User: The target is an endonuclease.

Target sequence: MGLTMEDIGRFSQKAQAQILQKVQAQQAAQKAAQETEKAKKPKKGNKLHAEKVDLTMPDGTLMHFDSKREARRYMDLWLMQRAGEISGLRTQVKYELIPKQVHKDGTKEKGIEYVADFVYEQGGETVVEDSKGLRDTGNALYRLFVMKRKMMLYFHGITVREV

Starting minibinder: GLTRREIVKRIFDILFAIFREIMKILLPDDDDDDSSDEDWRLVQSLWQIFVRLQNSEEFKRAMDED

In silico complex, binder last:
Amino acid sequence: MGLTMEDIGRFSQKAQAQILQKVQAQQAAQKAAQETEKAKKPKKGNKLHAEKVDLTMPDGTLMHFDSKREARRYMDLWLMQRAGEISGLRTQVKYELIPKQVHKDGTKEKGIEYVADFVYEQGGETVVEDSKGLRDTGNALYRLFVMKRKMMLYFHGITVREV
Amino acid sequence: GLTRREIVKRIFDILFAIFREIMKILLPDDDDDDSSDEDWRLVQSLWQIFVRLQNSEEFKRAMDED
């Protein structure tokens, strides 16, 4: 039986709850079996190399994410917005930290900006999120993020949420 | 009693909640080793079904009635 829009109006609330419970139980059992088998296998490869992923959105556009983690977060936020829990969901939002400038000799200096992964409204507040994956102070890109996080607080009064 | 629109909305709210729970099981936050390519493909497949369901003509018709 395929779940279609024609089927939705015909299901009772009791039947839908029973389907949900069964699906959740099956997924939990499947995940538990995977974790048991995984625990008995040799250690996997390097987790620091996130694979890029694509997601087709409701309007047919193809969105590109730097990792499964980032794509997963977007799906969760999109569903939260659909449910009315958040609003104004935007991606790749730019905040100016240091404007472009000109040196005394006329040479132009590029500004600095922070590009937030996700921005949305929740409970009357603007939330700014960054999906960082592994926190690694030995990594130059993470150190750059930390510098920009501090500038976001200083210049904009915004606490960036690391997810 | 509930209107047809209210019943359909409750059904979709339940389906949204189910999908969020499935994502949590298959794509846990704190360990990428629990997120296999097979689990990711399942989540993507469910996502596409969910998107088609939301955009279907029967859903749009139900939300416009009473």
């Amino acid at each position: 039986m395929g779940l279609t829009m024609e089927d939705i109006g015909r299901f009772s609330q009791k039947a839908q709850a029973q389907i949900l419970q069964k699906v959740q139980a099956q997924q939990a059992a499947q995940k538990a079996a995977q974790e048991t088998e995984k625990a008995k296998k040799p250690k996997k490869g390097n987790k620091l190399h996130a694979e890029k992923v694509d997601l087709t959105m409701p309007d047919g556009t193809l969105m590109h994410f730097d990792s499964k983690r980032e794509a997963r977060r977007y799906m969760d936020l999109w569903l939260m917005q659909r449910a009315g829990e958040i609003s104004g969901l935007r991606t790749q939002v730019k905040y100016e930290l240091i404007p472009k400038q000109v040196h005394k000799d006329g040479t132009k200096e590029k500004g600095i900006e922070y590009v937030a992964d996700f921005v949305y409204e929740q409970g009357g507040e603007t939330v700014v999120e960054d999906s960082k994956g592994l926190r690694d102070t030995g990594n130059a890109l993470y150190r750059l993020f930390v510098m920009k996080r501090k500038m976001m607080l200083y210049f904009h009064g915004i606490t960036v949420r690391e997810v | 009693g509930l209107t047809r629109r209210e019943i359909v909305k409750r059904i979709f709210d339940i389906l949204f909640a189910i999908f969020r729970e499935i994502m949590k099981i298959l794509l846990p936050d704190d360990d990428d080793d629990d997120s296999s390519d097979e689990d990711w493909r399942l989540v993507q497949s469910l996502w596409q079904i969910f998107v088609r369901l939301q955009n279907s003509e029967e859903f749009k018709r139900a939300m416009d009635e009473d």

The structures and binding effects discussed here are all computed, with none measured.

The first design combines L26Y, V51A and Q54F. Binder L26 has no steady target contact, V51 rests on target P58, and Q54 packs against and hydrogen bonds to target R82. What happens?

Reply: The combination is predicted to be advantageous and becomes the working design. In a shifted pose, A51 touches target W78 as well as P58, and F54 packs on target L79 while its backbone hydrogen bonds to R82. Y26 only grazes the target. Better nonpolar packing may explain the gain, though no single mutation can take the credit.

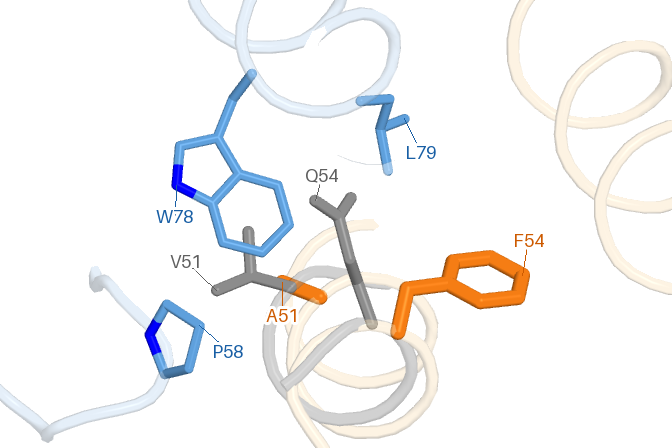
V51A and Q54F near target P58, W78 and L79, with old side chains gray, new ones orange and target residues blue. Throughout, dashed lines are the polar contacts of just the one model drawn; the description keeps to bonds found in a majority of the models.

User: What about A51V alone? Binder A51 lies against target P58 and W78.

Reply: Restoring valine is predicted to be damaging. It keeps P58 but misses W78, and the pose shifts, separating binder F16 from target M80. The smaller alanine probably lets the second helix settle closer, so it stays.

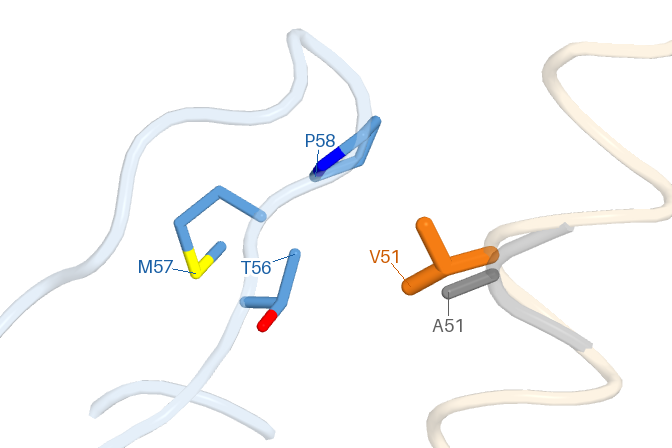
A51V with target T56, M57 and P58.

User: And R52V? Binder R52 just brushes target L3 and P58.

Reply: This is predicted to be tolerated, with no real gain, so the working design keeps arginine. V52 packs on P58, while binder W47 moves its hydrogen bond from the backbone of target T56 to that of M75. Arginine seems dispensable here.

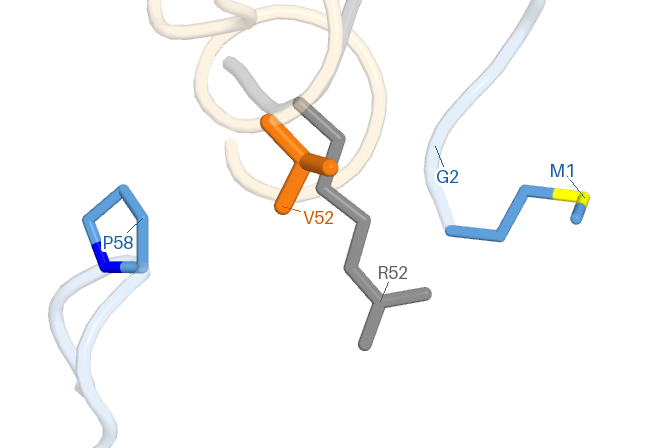
R52V with target M1, G2 and P58.

User: How does F19L fare? Binder F19, in the first helix, packs against target M75 and L79.

Reply: The prediction is that it is damaging. Leucine reaches only L79, and binder V43 also loses M75 as the pose moves. The larger aromatic ring probably fills this hydrophobic patch better, and F19 is retained.

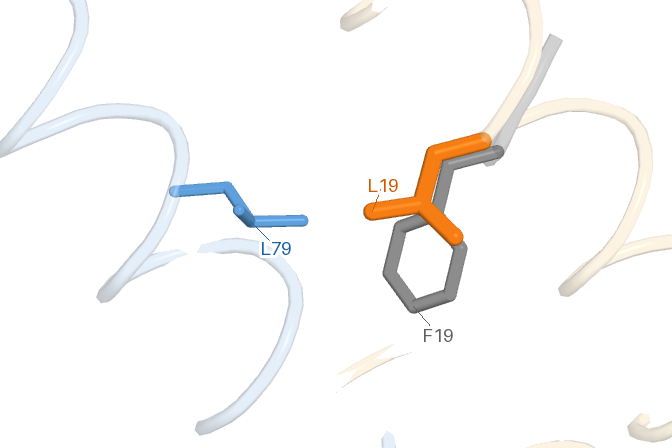
F19L with target L79.

User: Suppose L46G and R52E go in together. Binder L46 has no stable target contact, and R52 skims target L3 and P58.

Reply: The pair is predicted to be damaging and is dropped. G46 makes no lasting contact, E52 hardly reaches L3, and binder L27 comes off target R72. Flexible glycine may destabilize the second helix, but the new negative charge could also contribute.

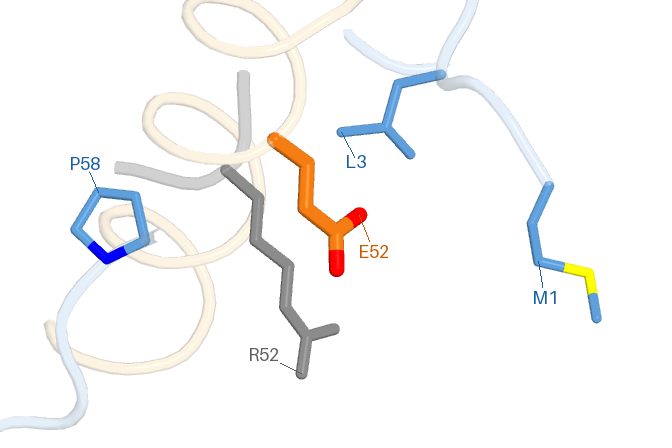
R52E with target M1, L3 and P58.

User: What of L15A, Y26E and F54T? Binder L15 has no steady contact, Y26 grazes target Q26 and Q30, and F54 packs on target L79 with a backbone hydrogen bond to R82.

Reply: Together they are predicted to be tolerated, leaving the working design unchanged. A15 and E26 have no steady contacts, while T54 packs on target P58 and hydrogen bonds to its backbone. The binder adopts a different pose, so this says little about threonine in the previous one.

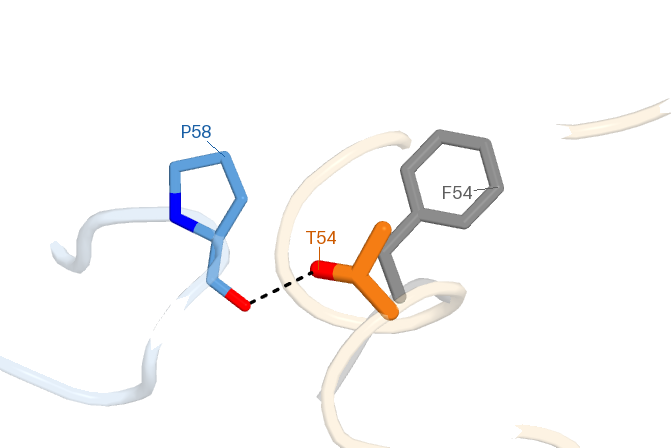
F54T with target P58.

User: Next is F12L with Q44N. Binder F12 has no consistent contact, and Q44 hydrogen bonds to the backbone of target D54.

Reply: This design is predicted to be damaging, so neither mutation is kept. The pose shifts, L12 remains unengaged, and N44 barely reaches target D54 and L55. Asparagine, one carbon shorter, may be unable to span the gap, although F12L could share the blame.

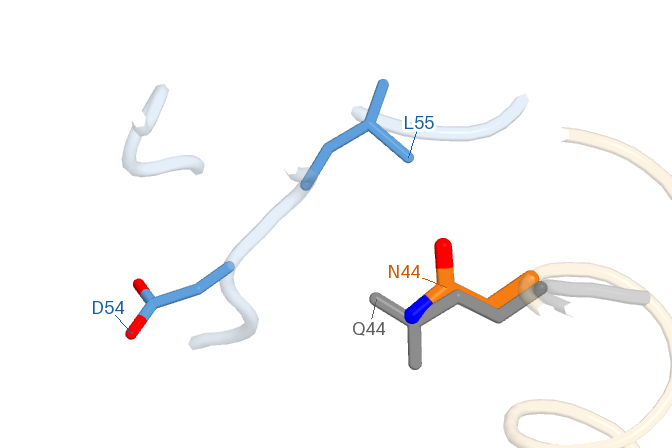
Q44N with target D54 and L55.

User: Consider L27I, D30S and F54H. In the binder's loop, L27 packs on target R72 and hydrogen bonds to it through the backbone, while D30 has no steady partner. F54 contacts target L79 and R82.

Reply: These are predicted to be damaging as a set, and the working design stands. I27 keeps R72 and adds target K68, S30 brushes target R69, and H54 packs only on R82. In the shifted pose, binder F16 loses target M80 and A51 loses W78. Weaker nonpolar packing is a plausible cause, but it cannot be pinned on one mutation.

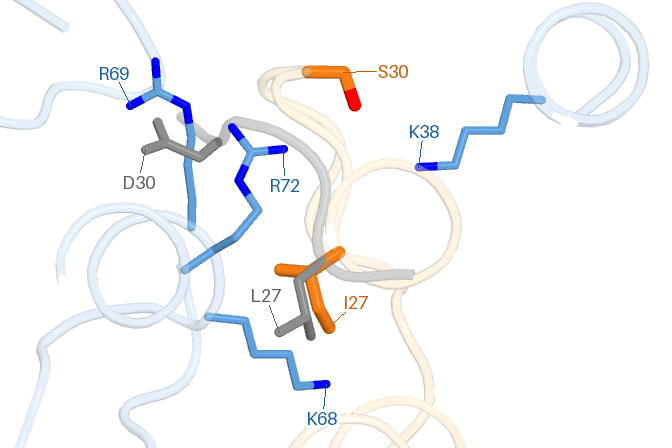
L27I and D30S with target K38, K68, R69 and R72.

User: How about D34N and L42I? Neither binder D34, in the loop, nor L42, in the second helix, touches the target consistently.

Reply: They are predicted to be advantageous, and both enter the working design. N34 only grazes target K44, and I42 has no steady contact. The pose shifts and binder N55 gains a hydrogen bond to target R82, so the benefit may be indirect; the mutated residues' own contacts do not explain it.

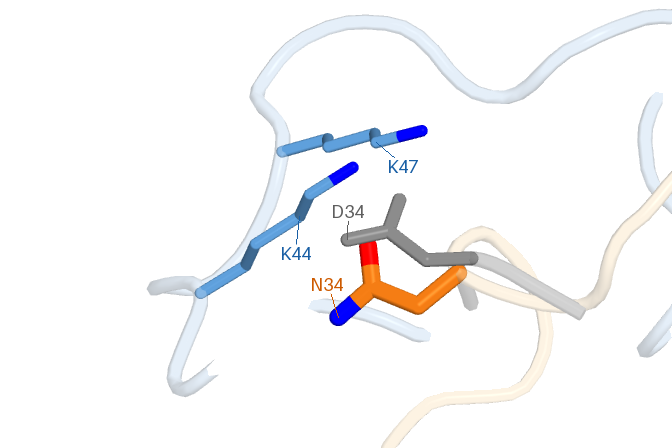
D34N with target K44 and K47.

User: What do F12V, P28Q and N55Q do? Binder F12 now packs on target L79 and A83, the backbone of P28 hydrogen bonds to target R72, and N55 bonds to target R82.

Reply: This trio is predicted to be severely damaging and is discarded. V12 and Q28 lose steady contact, and Q55 rests on target P58 instead of bonding to R82. As the pose moves, binder F16 loses target D76 and M80, and F19 loses M75. Loosening the first helix and loop together may account for the size of the drop.

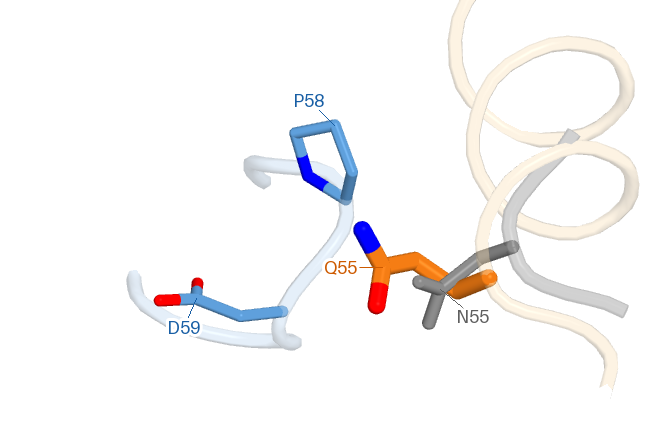
N55Q with target P58 and D59.

User: And D33F, F54T and E65D? Binder D33 lightly touches target K47 and A50, F54 packs on target L79 and R82 with a backbone bond to R82, and E65 has no steady contact.

Reply: The result is predicted to be damaging, so none carries forward. In a shifted pose, F33 packs on target A29 and Q30, and D65 stays unengaged. T54 adds a side-chain hydrogen bond to R82 but loses L79. That loss may matter, yet F54T was tolerated in other company, so the cause is uncertain.

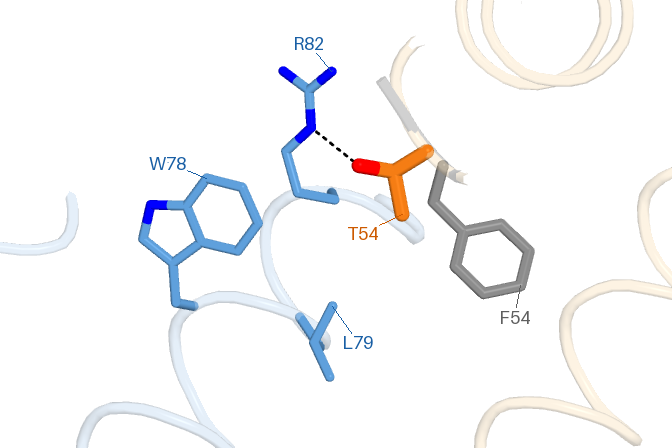
F54T with target W78, L79 and R82.

User: What happens with I14T and L53G? Binder I14 has no regular target contact, and L53 skims target F11.

Reply: This pairing is predicted to be damaging and is set aside. T14 packs on target Q16, G53 has no steady contact, and binder F59 loses target R82. Both mutations replace large hydrophobic residues within helices, which might weaken the binder's fold.

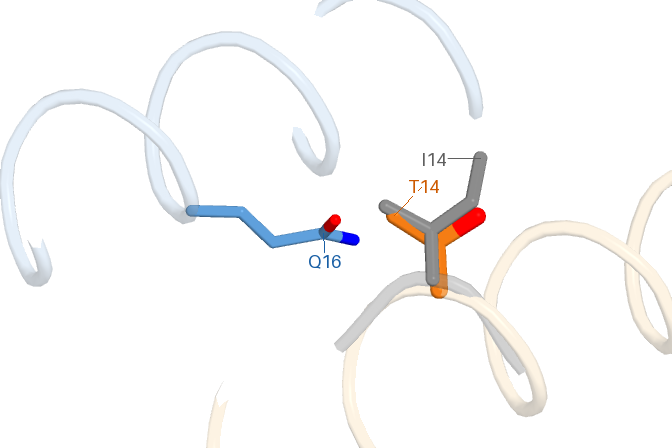
I14T with target Q16.

User: Take D29R with A51Q. Binder D29 packs and forms a salt bridge with target R72, and its backbone bonds to R69. A51 sits against target P58 and W78.

Reply: A strongly damaging effect is predicted, and the working design is unchanged. R29 packs on R72 and pairs with target D76, but lies near the like charge of target R73. Q51 still touches P58 and W78, while the pose shifts and binder F16 loses D76 and M80. Charge repulsion and extra bulk at position 51 could each contribute.

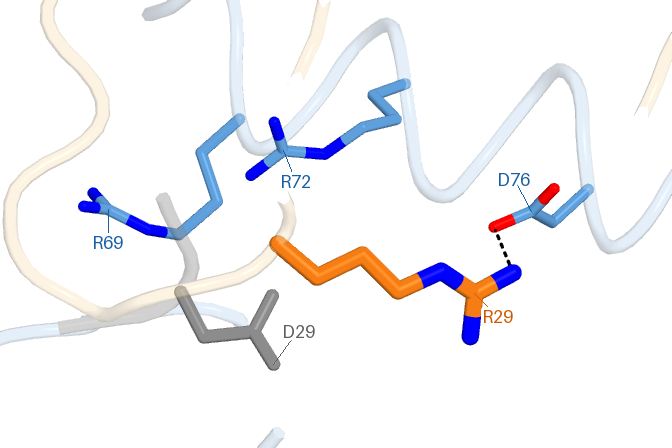
D29R with target R69, R72 and D76.

User: What about L15G on its own? Binder L15 has no steady target contact.

Reply: It is predicted to be damaging, so leucine stays. Glycine has no steady contact either, leaving no explanation at the interface. Since helix-friendly alanine was tolerated here within a combination, glycine may be destabilizing the first helix.

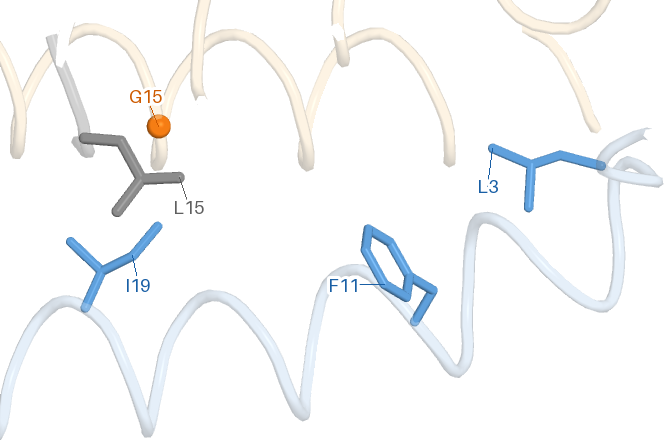
L15G with target L3, F11 and I19.

User: And I25A? Binder I25, late in the first helix, packs on target Q30.

Reply: Shortening it is predicted to be damaging, and I25 remains. Alanine scarcely reaches target Q27 and Q30, suggesting that isoleucine's bulk provides useful packing.

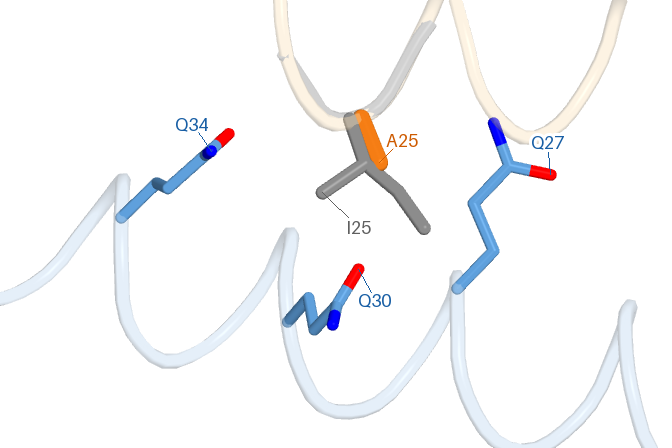
I25A with target Q27, Q30 and Q34.

User: How does D32P do? Binder D32 sits in the loop against target R69.

Reply: Proline is predicted to be advantageous and joins the working design. It still packs on R69, while neighbouring binder D33 now packs on target S67 and K68 and hydrogen bonds to the K68 backbone. Proline's ring restricts backbone motion, which may hold the loop in a shape that suits this surface.

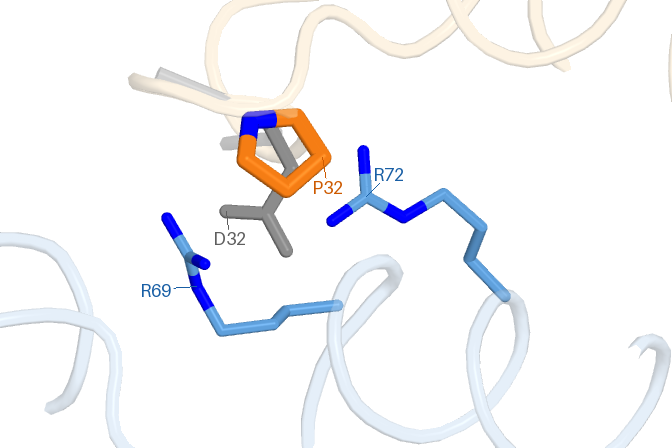
D32P with target R69 and R72.

User: What about I18R? Binder I18, in the first helix, has no lasting target contact.

Reply: This mutation is predicted to be advantageous, so the working design takes it. R18 only brushes target Q16, but the pose shifts, bringing binder I11 onto target F11 and L15 onto target A15. Meanwhile, binder F19 loses target M75, and L27 and D29 lose their backbone bonds to target R72 and R69. Repositioning the first helix may help, though these mixed changes give no clear explanation.

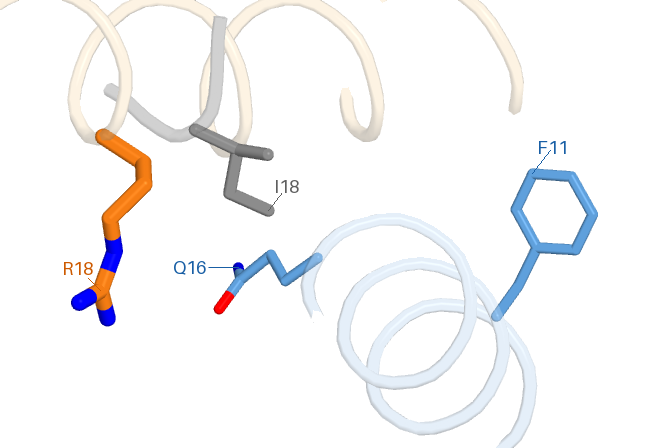
I18R with target F11 and Q16.

User: And I7T? Binder I7 packs against target L3 and I8.

Reply: The swap is predicted to be tolerated, with no net benefit, so I7 stays. T7 has no steady contact and binder L15 loses target A15, while binder A51 gains target P58. The packing at position 7 appears nonessential.

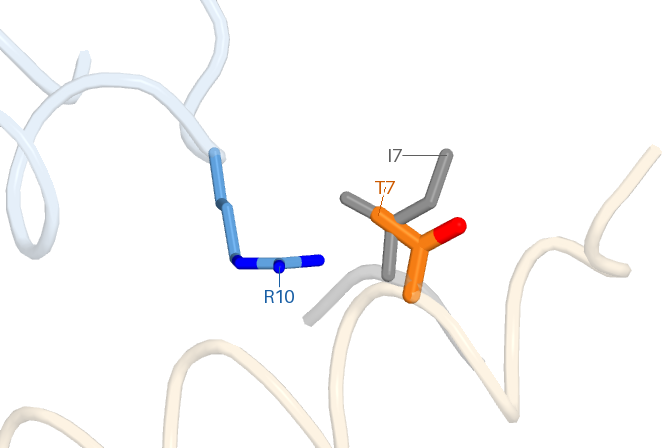
I7T with target R10.

User: Which design is best overall, and what does this target want from a binder?

Reply: The best carries I18R, L26Y, D32P, D34N, L42I, V51A and Q54F. It is predicted to be far better than the start, with a confidently modelled interface.

Final sequence: GLTRREIVKRIFDILFARFREIMKIYLPDDDPDNSSDEDWRIVQSLWQIFARLFNSEEFKRAMDED

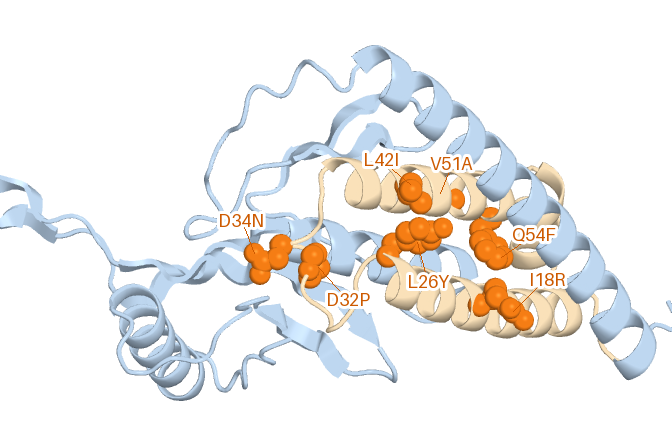
The whole final complex, with the target pale blue, the binder pale orange and side chains that differ from the start as orange spheres.

The predictions favor broad hydrophobic coverage of target M75, W78, L79 and M80. Binder F12, F16, F19, W40, W47, F50 and F54 supply it with aromatic rings, though of these only F19 is tested alone. Position 51 prefers a small alanine beside target W78, and position 25 prefers the bulk of isoleucine.

Around this patch, binder Q44 and Q48 hydrogen bond to the backbone of target D54 and T56, and binder R20 pairs with target D76. The basic surface of target K68, R69 and R72 appears to suit acidic partners, with binder D30 and D37 forming salt bridges, along with a loop stiffened by P32. Arginine is favored at binder position 18, for unclear reasons, while positions 7 and 52 allow some variation.

The predictions argue against shrinking binder F19 or I25, enlarging A51 and putting glycine in the helices. Less certainly, because the evidence comes from combined mutations, they also disfavor shortening F12 or Q44 and placing a positive charge at position 29.